Editing a nanobody against a DUF427 protein

The surface we will look at belongs to a DUF427 domain-containing protein from Aureimonas. It is a patch where a short helix, neighbouring strands and loops bring hydrophobic and charged side chains close together. Our binder was a nanobody, numbered here sequentially along its chain.

The target: MTMSQSEQSVRVERAVGSVVVKHHDAVIAASKAALVVHGEREAPIYYLPRQDVYFEQMTAAELPGRGAPDDRSWFSVTASGGGLDHAAWVLRRPEGELAAVEGYVGFDPDKLSVMAD

The starting nanobody: QVQLQESGGGLVQAGDSLRLSCAASGRTSIIIVMGWFRQAPGKEREFVAGIIVGGGSTHYADFVKGRFTISRDNVKNTVYLQMNSLKPEDTAVYYCAADPVDWLSDRPSGYNYWGQGTQVTVSS

The two are predicted to dock like this:
């Protein structure tokens, strides 16, 4: 019996309290309506409503690499020391459990400081 | 902060044309896409047409069938919707939308900034 792992791998919950995404001193996003996704990566991934995101702190980025899947639109963070390539994204047509984060912006916790209280 | 203002709506007869305008102001440099949605009473807001600001690429809903044309004036930060051969089914509030994400979504959730809407009414 080896099939149940994939069925339990992705789970979306409402984050408790405020979530703030930063790069050094720059606030990239802050929300009391964030969602947290478990099972997409080893670490939880926070998704914030796009209206709570400071897009002026980011630059739209091309797809990473030739032949990369086009399942999301990428952003690089240019604020406060800059140069964080592909640190945020928007899923273009999320399906299944991830449909809940349609319209939200996801943030890479390995590249940005994501602080949930 | 981006503000969008629609204009050009009104009452017309079937077969007539109208041109809608959407002027963007504020932090317009972050805008990558702009588009038009419409909402008839009792229905969900539906995609009409969209344009990528930099490259001018466009996308239209299937029901448009060549009757509408979206265009942009880069100097004025204004997007237009030329609507020809109007039908009573086109009666709706038309909303301008804009977004900093580089993808022309056909869903309202794909757009961060919205205008107040302009009414288009097509009598039979």
């Amino acid at each position: 019996m080896t099939m149940s792992q994939s069925e339990q791998s992705v789970r979306v919950e409402r984050a408790v309290g405020s979530v703030v995404v930063k790069h050094h001193d720059a606030v990239i996003a802050a929300s009391k309506a964030a969602l947290v996704v478990h099972g997409e990566r080893e670490a939880p991934i926070y998704y914030l409503p796009r209206q709570d995101v400071y897009f002026e702190q980011m630059t739209a980025a091309e797809l990473p690499g030739r032949g990369a899947p086009d399942d999301r639109s990428w952003f690089s963070v240019t604020a406060s020391g800059g140069g964080l390539d592909h640190a945020a994204w928007v899923l273009r047509r999320p399906e299944g459990e991830l449909a809940a984060v349609e319209g939200y912006v996801g943030f890479d916790p390995d590249k940005l400081s994501v602080m949930a209280d | 902060q981006v503000q969008l203002q629609e204009s050009g709506g009104g009452l017309v007869q079937a077969g007539d044309s109208l041109r809608l305008s959407c002027a963007a102001s504020g932090r317009t440099s972050i805008i990558i896409v702009m588009g038009w949605f419409r909402q008839a009473p009792g229905k969900e807001r539906e995609f009409v047409a969209g344009i990528i600001v930099g490259g001018g690429s466009t996308h239209y809903a299937d029901f448009v069938k060549g009757r509408f044309t979206i265009s942009r004036d880069n100097v004025k930060n204004t997007v237009y919707l030329q609507m020809n051969s109007l039908k009573p089914e086109d009666t709706a509030v038309y909303y301008c939308a804009a977004d900093p994400v580089d993808w022309l979504s056909d869903r309202p959730s794909g757009y961060n900034y919205w205008g107040q809407g302009t009414q288009v009414t097509v009598s039979s």

On the target, the helix supplied F55 and E56, the strands A60, S73, F75 and V90, and the loops R50, Q51, R92, R93, E102 and G103. Every structure and binding effect you will meet came from computation, not experiment. A script chose the edits, and each mutant was built on the current lead and compared with it. That was initially the starting nanobody, which could not be placed reliably on the target.

1. We began with R107→W and S109→P in the binder's third binding loop, CDR3, where neither residue had a known partner. Compared with the current lead, the pair produced looser predicted binding. The mutant could not be placed reliably either, so contacts offered no explanation.

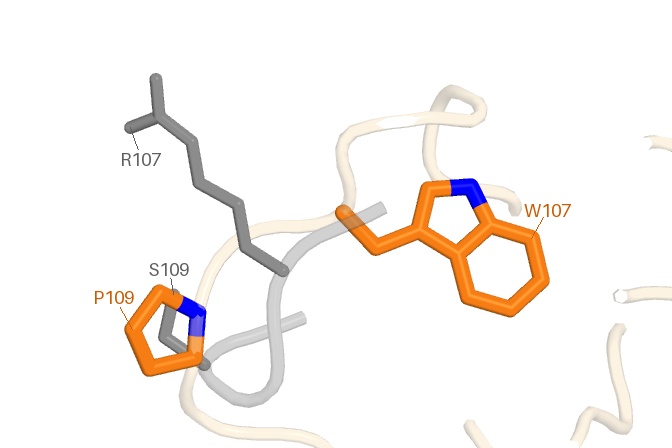
R107→W and S109→P, with the old binder laid onto the new pose, old side chains gray and new ones orange; target residues, blue in these close-ups, are too distant to appear. The close-ups each come from a single predicted structure, whose polar contacts are dashed; the description keeps to bonds found in a majority of the models.

2. Next came W103→D in CDR3, where the tryptophan had no established contact. Introducing it lowered the predicted affinity, and the pose stayed uncertain. Perhaps a small, charged side chain was a poor substitute for an aromatic ring.

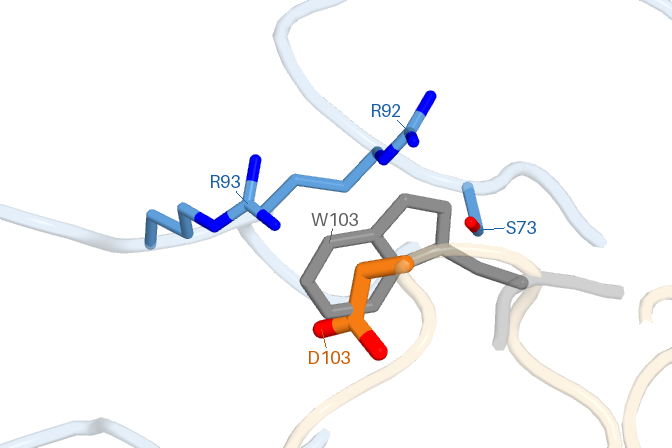
W103→D, with target S73, R92 and R93.

3. This mutant combined I30→S in CDR1 with R107→T and G110→A in CDR3, all without known partners. When these edits were made, computed binding went down. No clear pose emerged, and the loss could not be assigned to any one edit.

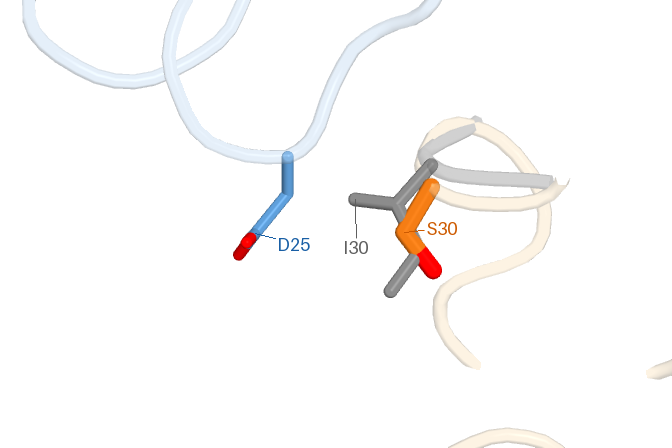
I30→S near target D25, with the old binder laid onto the new pose.

4. P100→N, D102→E and N112→Q changed CDR3 residues whose contacts were likewise unknown. Introducing them decreased the modelled affinity, with the placement still doubtful. Losing proline can loosen a loop, but that was only one possible cause.

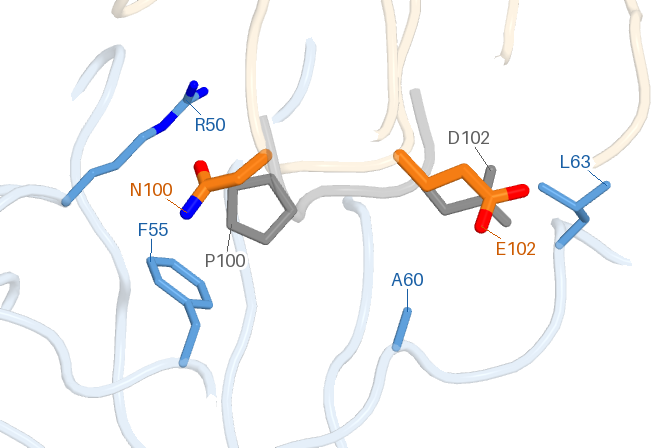
P100→N and D102→E, with target R50, F55, A60 and L63.

5. R107→E and S109→N reversed a charge and enlarged a polar side chain in CDR3, at positions with no defined contacts. As far as predicted binding went, the pair was detrimental. There was again no trustworthy interface to tell us why.

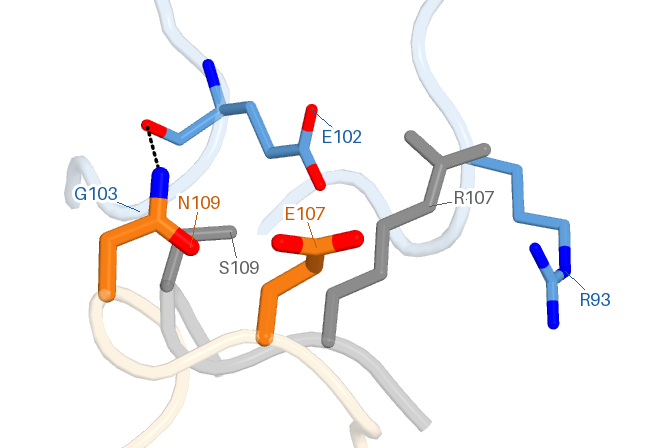
R107→E and S109→N, with target R93, E102 and G103.

6. P100→R, D106→P and S109→N followed, all replacing CDR3 residues of unknown role. In summary, they were a predicted setback. Removing one proline and adding another may have reshaped the loop, though the pose remained unresolved.

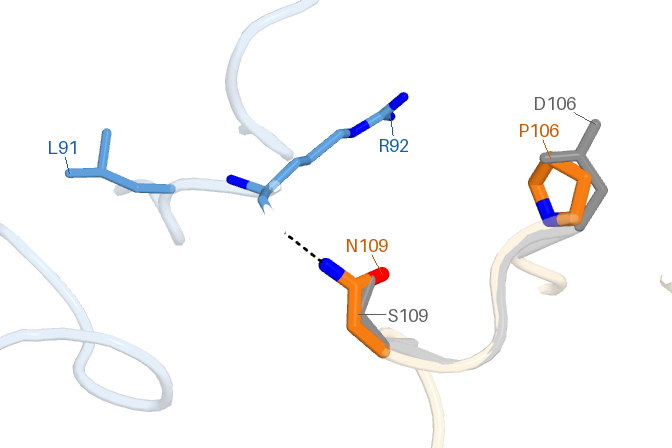
D106→P and S109→N near target L91 and R92, with the old binder laid onto the new pose.

7. V101→I, S109→R and Y111→N also fell in CDR3, with no reliable contacts to consult. Against the current lead, they produced looser computed binding. This mutant had no convincing placement, and the edits' effects could not be separated.

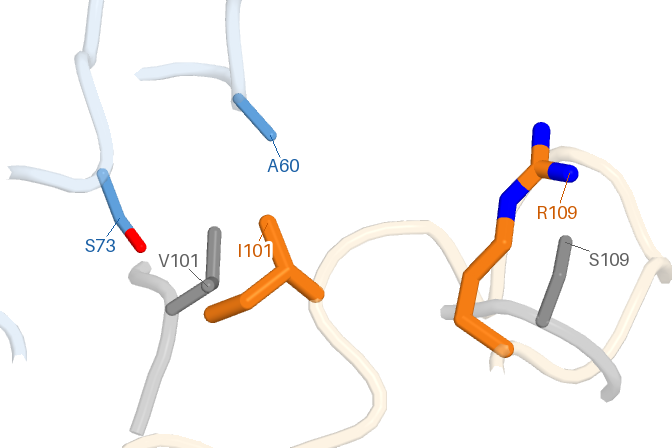
V101→I and S109→R near target A60 and S73, with the old binder laid onto the new pose.

8. D99→E kept the charge of a CDR3 aspartate with no known partner and lengthened it by one carbon. Introducing it lowered the expected affinity. Reach may have mattered as well as charge, but with both poses uncertain that was a guess.

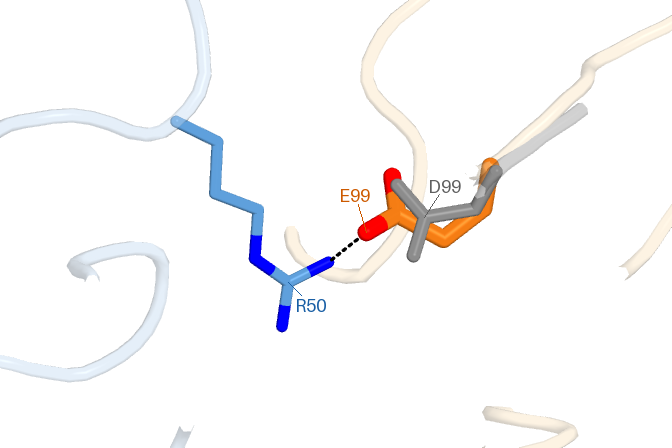
D99→E, with target R50.

9. S109→D and G110→R put opposite charges side by side in CDR3, where neither old residue had a defined contact. With these edits, predicted binding went down, and no dependable interface appeared. The starting nanobody was still the current lead.

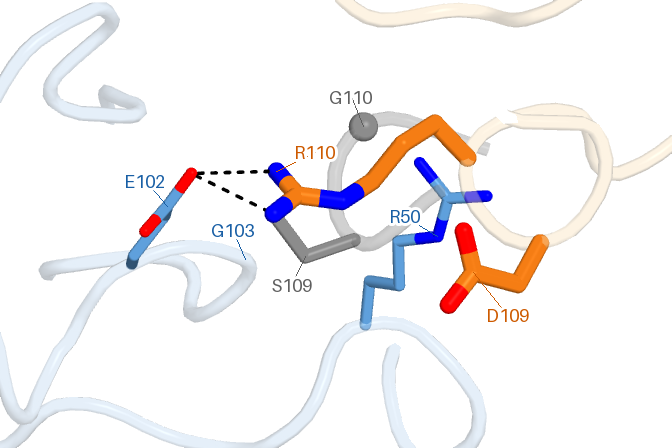
S109→D and G110→R, with target R50, E102 and G103.

10. W103→Y and N112→M exchanged one CDR3 aromatic for another and an amide for a flexible hydrophobic chain, again with no earlier contacts established. Introducing them greatly increased the predicted affinity, and this mutant became the current lead. Now we had an interface to read: binder Y103 rested against target R92, and binder M112 nestled against target R50, Q51 and F55. An aromatic ring suits arginine's flat face, while methionine can mould itself to phenylalanine and the carbon stems of polar residues. Either edit, or both, could have settled the loop.

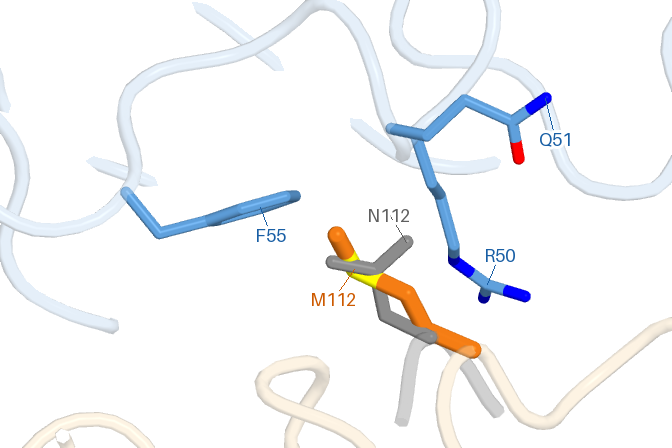
N112→M, with target R50, Q51 and F55.

11. S109→P changed a CDR3 serine that touched and hydrogen-bonded to target E102 and made a backbone hydrogen bond with target R50. For predicted binding the edit was beneficial, and it was carried forward. Proline kept the backbone bond to R50 and still lay against E102, although the hydrogen bond to E102 disappeared, as did the packing of binder D99 against R50. The contacts alone did not explain the gain; proline may have steadied the loop. Notice that this edit also appeared in mutant 1, with R107→W and in a different background, so that loss was no verdict on proline alone.

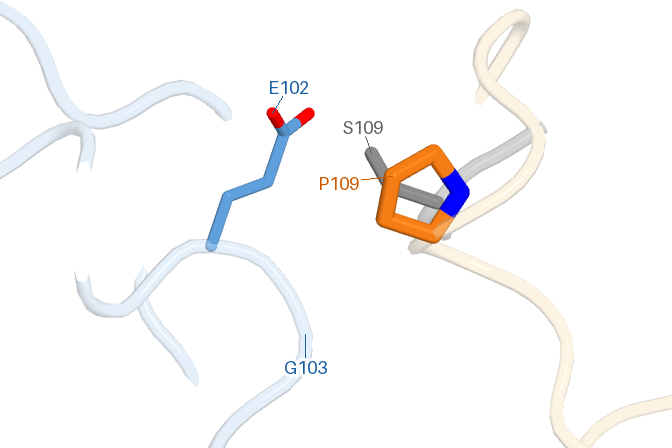
S109→P, with target E102 and G103.

12. D99→G and P100→S altered the start of CDR3, where the aspartate formed a salt bridge with target R50 and the proline sat against target F55. The summary here was a large predicted setback. The binder could no longer be placed with confidence. Removing a charge pair and a rigid hydrophobic contact together plausibly unseated the loop, though their shares were unknown.

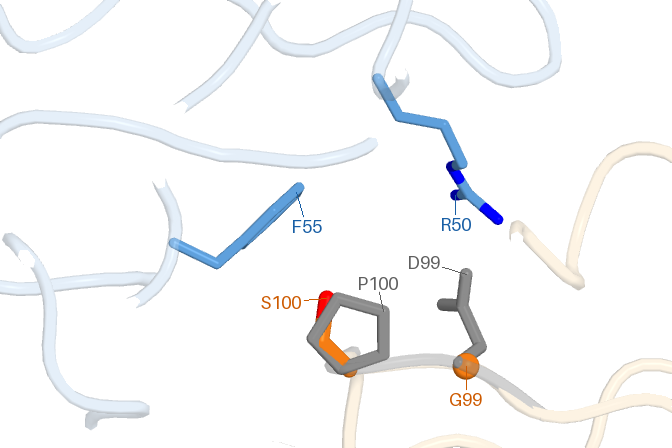
D99→G and P100→S near target R50 and F55, with the mutant laid onto the earlier design's pose.

13. Then came V101→W and R107→D in CDR3. The valine touched target F75 and V90, while the arginine lay against target E102 in a salt bridge, close to the like-charged target R93. Compared with the current lead, the pair produced much looser predicted binding, and the pose became unreliable. Tryptophan may have crowded the valine's site, and aspartate would be expected to repel E102, whatever it gained near R93.

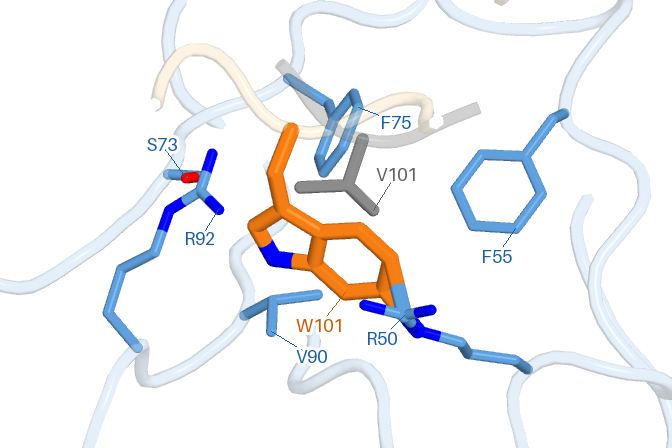
V101→W, with target R50, F55, S73, F75, V90 and R92.

14. G54→S and G55→S in CDR2 came with P109→I in CDR3. The glycines had no persistent target contact; the proline touched target E102 and bonded through its backbone to target R50. Introducing these edits raised the predicted affinity, giving a new current lead. The serines made no lasting contact either, and isoleucine kept proline's partners, so the contacts left the gain unexplained. Isoleucine may have covered the stem of E102 better, or the serines may have stiffened CDR2. Evidently position 109 did not strictly require proline.

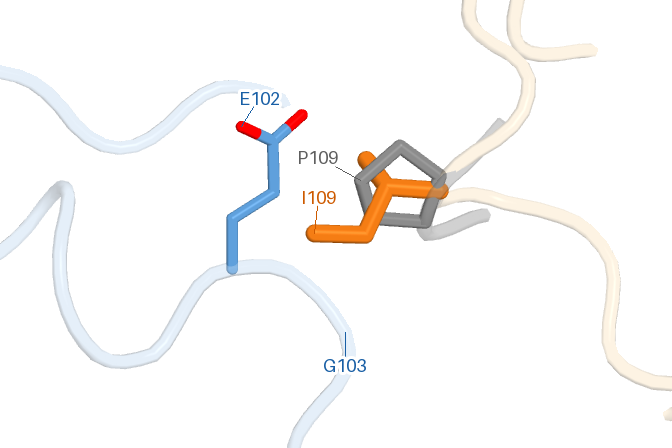
P109→I, with target E102 and G103.

15. P100→T and G110→K replaced the CDR3 proline touching target F55 and the glycine whose backbone bonded to target R50. When they were made, computed binding fell sharply, and no dependable pose remained. Threonine may have lacked proline's shape, while lysine may have strained the backbone or brought positive charge too near R50. Neither was tested alone.

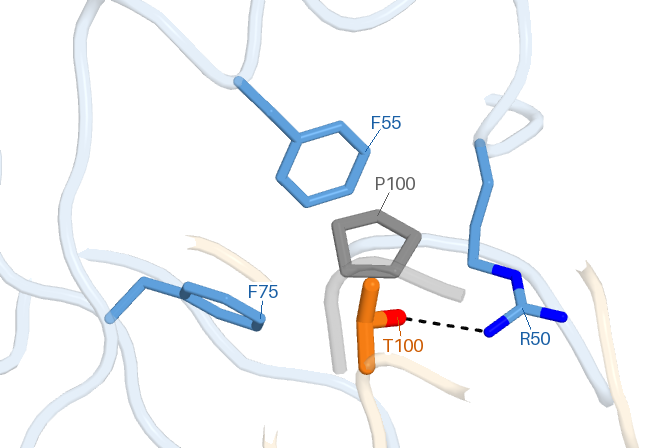
P100→T, with target R50, F55 and F75.

16. V101→Y, R107→K and M112→F changed CDR3 residues that all met the target. The valine touched F75 and V90, the arginine leaned on R93 and formed a salt bridge with E102, and the methionine contacted R50, Q51 and F55. Introducing the edits greatly decreased the modelled affinity, and the placement became uncertain. The rings may have been too bulky or rigid, and lysine kept arginine's charge without its flat, hydrogen-bonding tip. Any of these could have contributed.

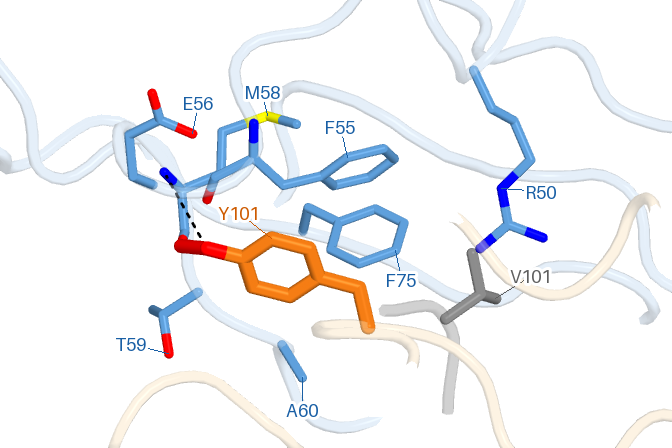
V101→Y, with target R50, F55, E56, M58, T59, A60 and F75.

The best design overall was mutant 14, carrying G54→S, G55→S, W103→Y, S109→I and N112→M relative to the start. It had a confidently modelled interface and far better predicted binding.

Its sequence: QVQLQESGGGLVQAGDSLRLSCAASGRTSIIIVMGWFRQAPGKEREFVAGIIVSSGSTHYADFVKGRFTISRDNVKNTVYLQMNSLKPEDTAVYYCAADPVDYLSDRPIGYMYWGQGTQVTVSS

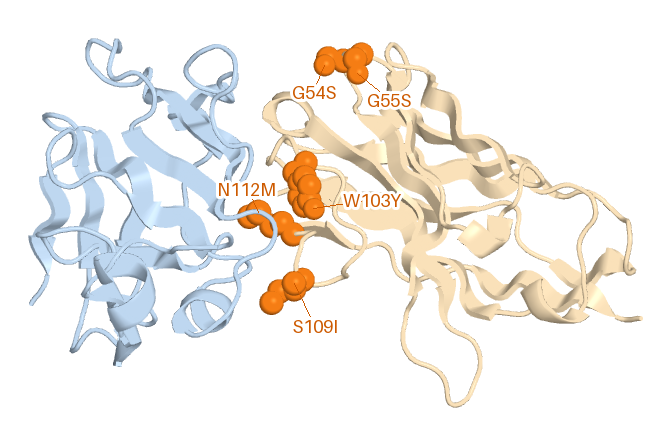
The whole final complex, with the target pale blue, the binder pale orange and side chains differing from the start as orange spheres.

So what does this target want? The predictions favored a CDR3 that fitted hydrophobic side chains of modest size onto its exposed nonpolar surface: binder P100 and M112 on target F55, and binder V101 on target F75 and V90. Binder I30, from CDR1, also lay against target F55 and E56. The largest gain came when the flexible M112 arrived together with the aromatic Y103, which covered target R92.

Around that core, the favored design matched charges, pairing binder D99 with target R50, binder D106 with target R93, binder R107 with target E102, and binder R27 with target E56. Backbone hydrogen bonds tied binder I109 and G110 to target R50, and binder D102 to target S73 and R92. At binder position 109, proline or isoleucine suited the contact with target E102.

The predictions argued against large rings at binder position 101, a negative charge at 103, and replacing D99, P100, R107 or G110. Most of those warnings came from combined edits or uncertain poses, so they marked risks rather than proven individual effects.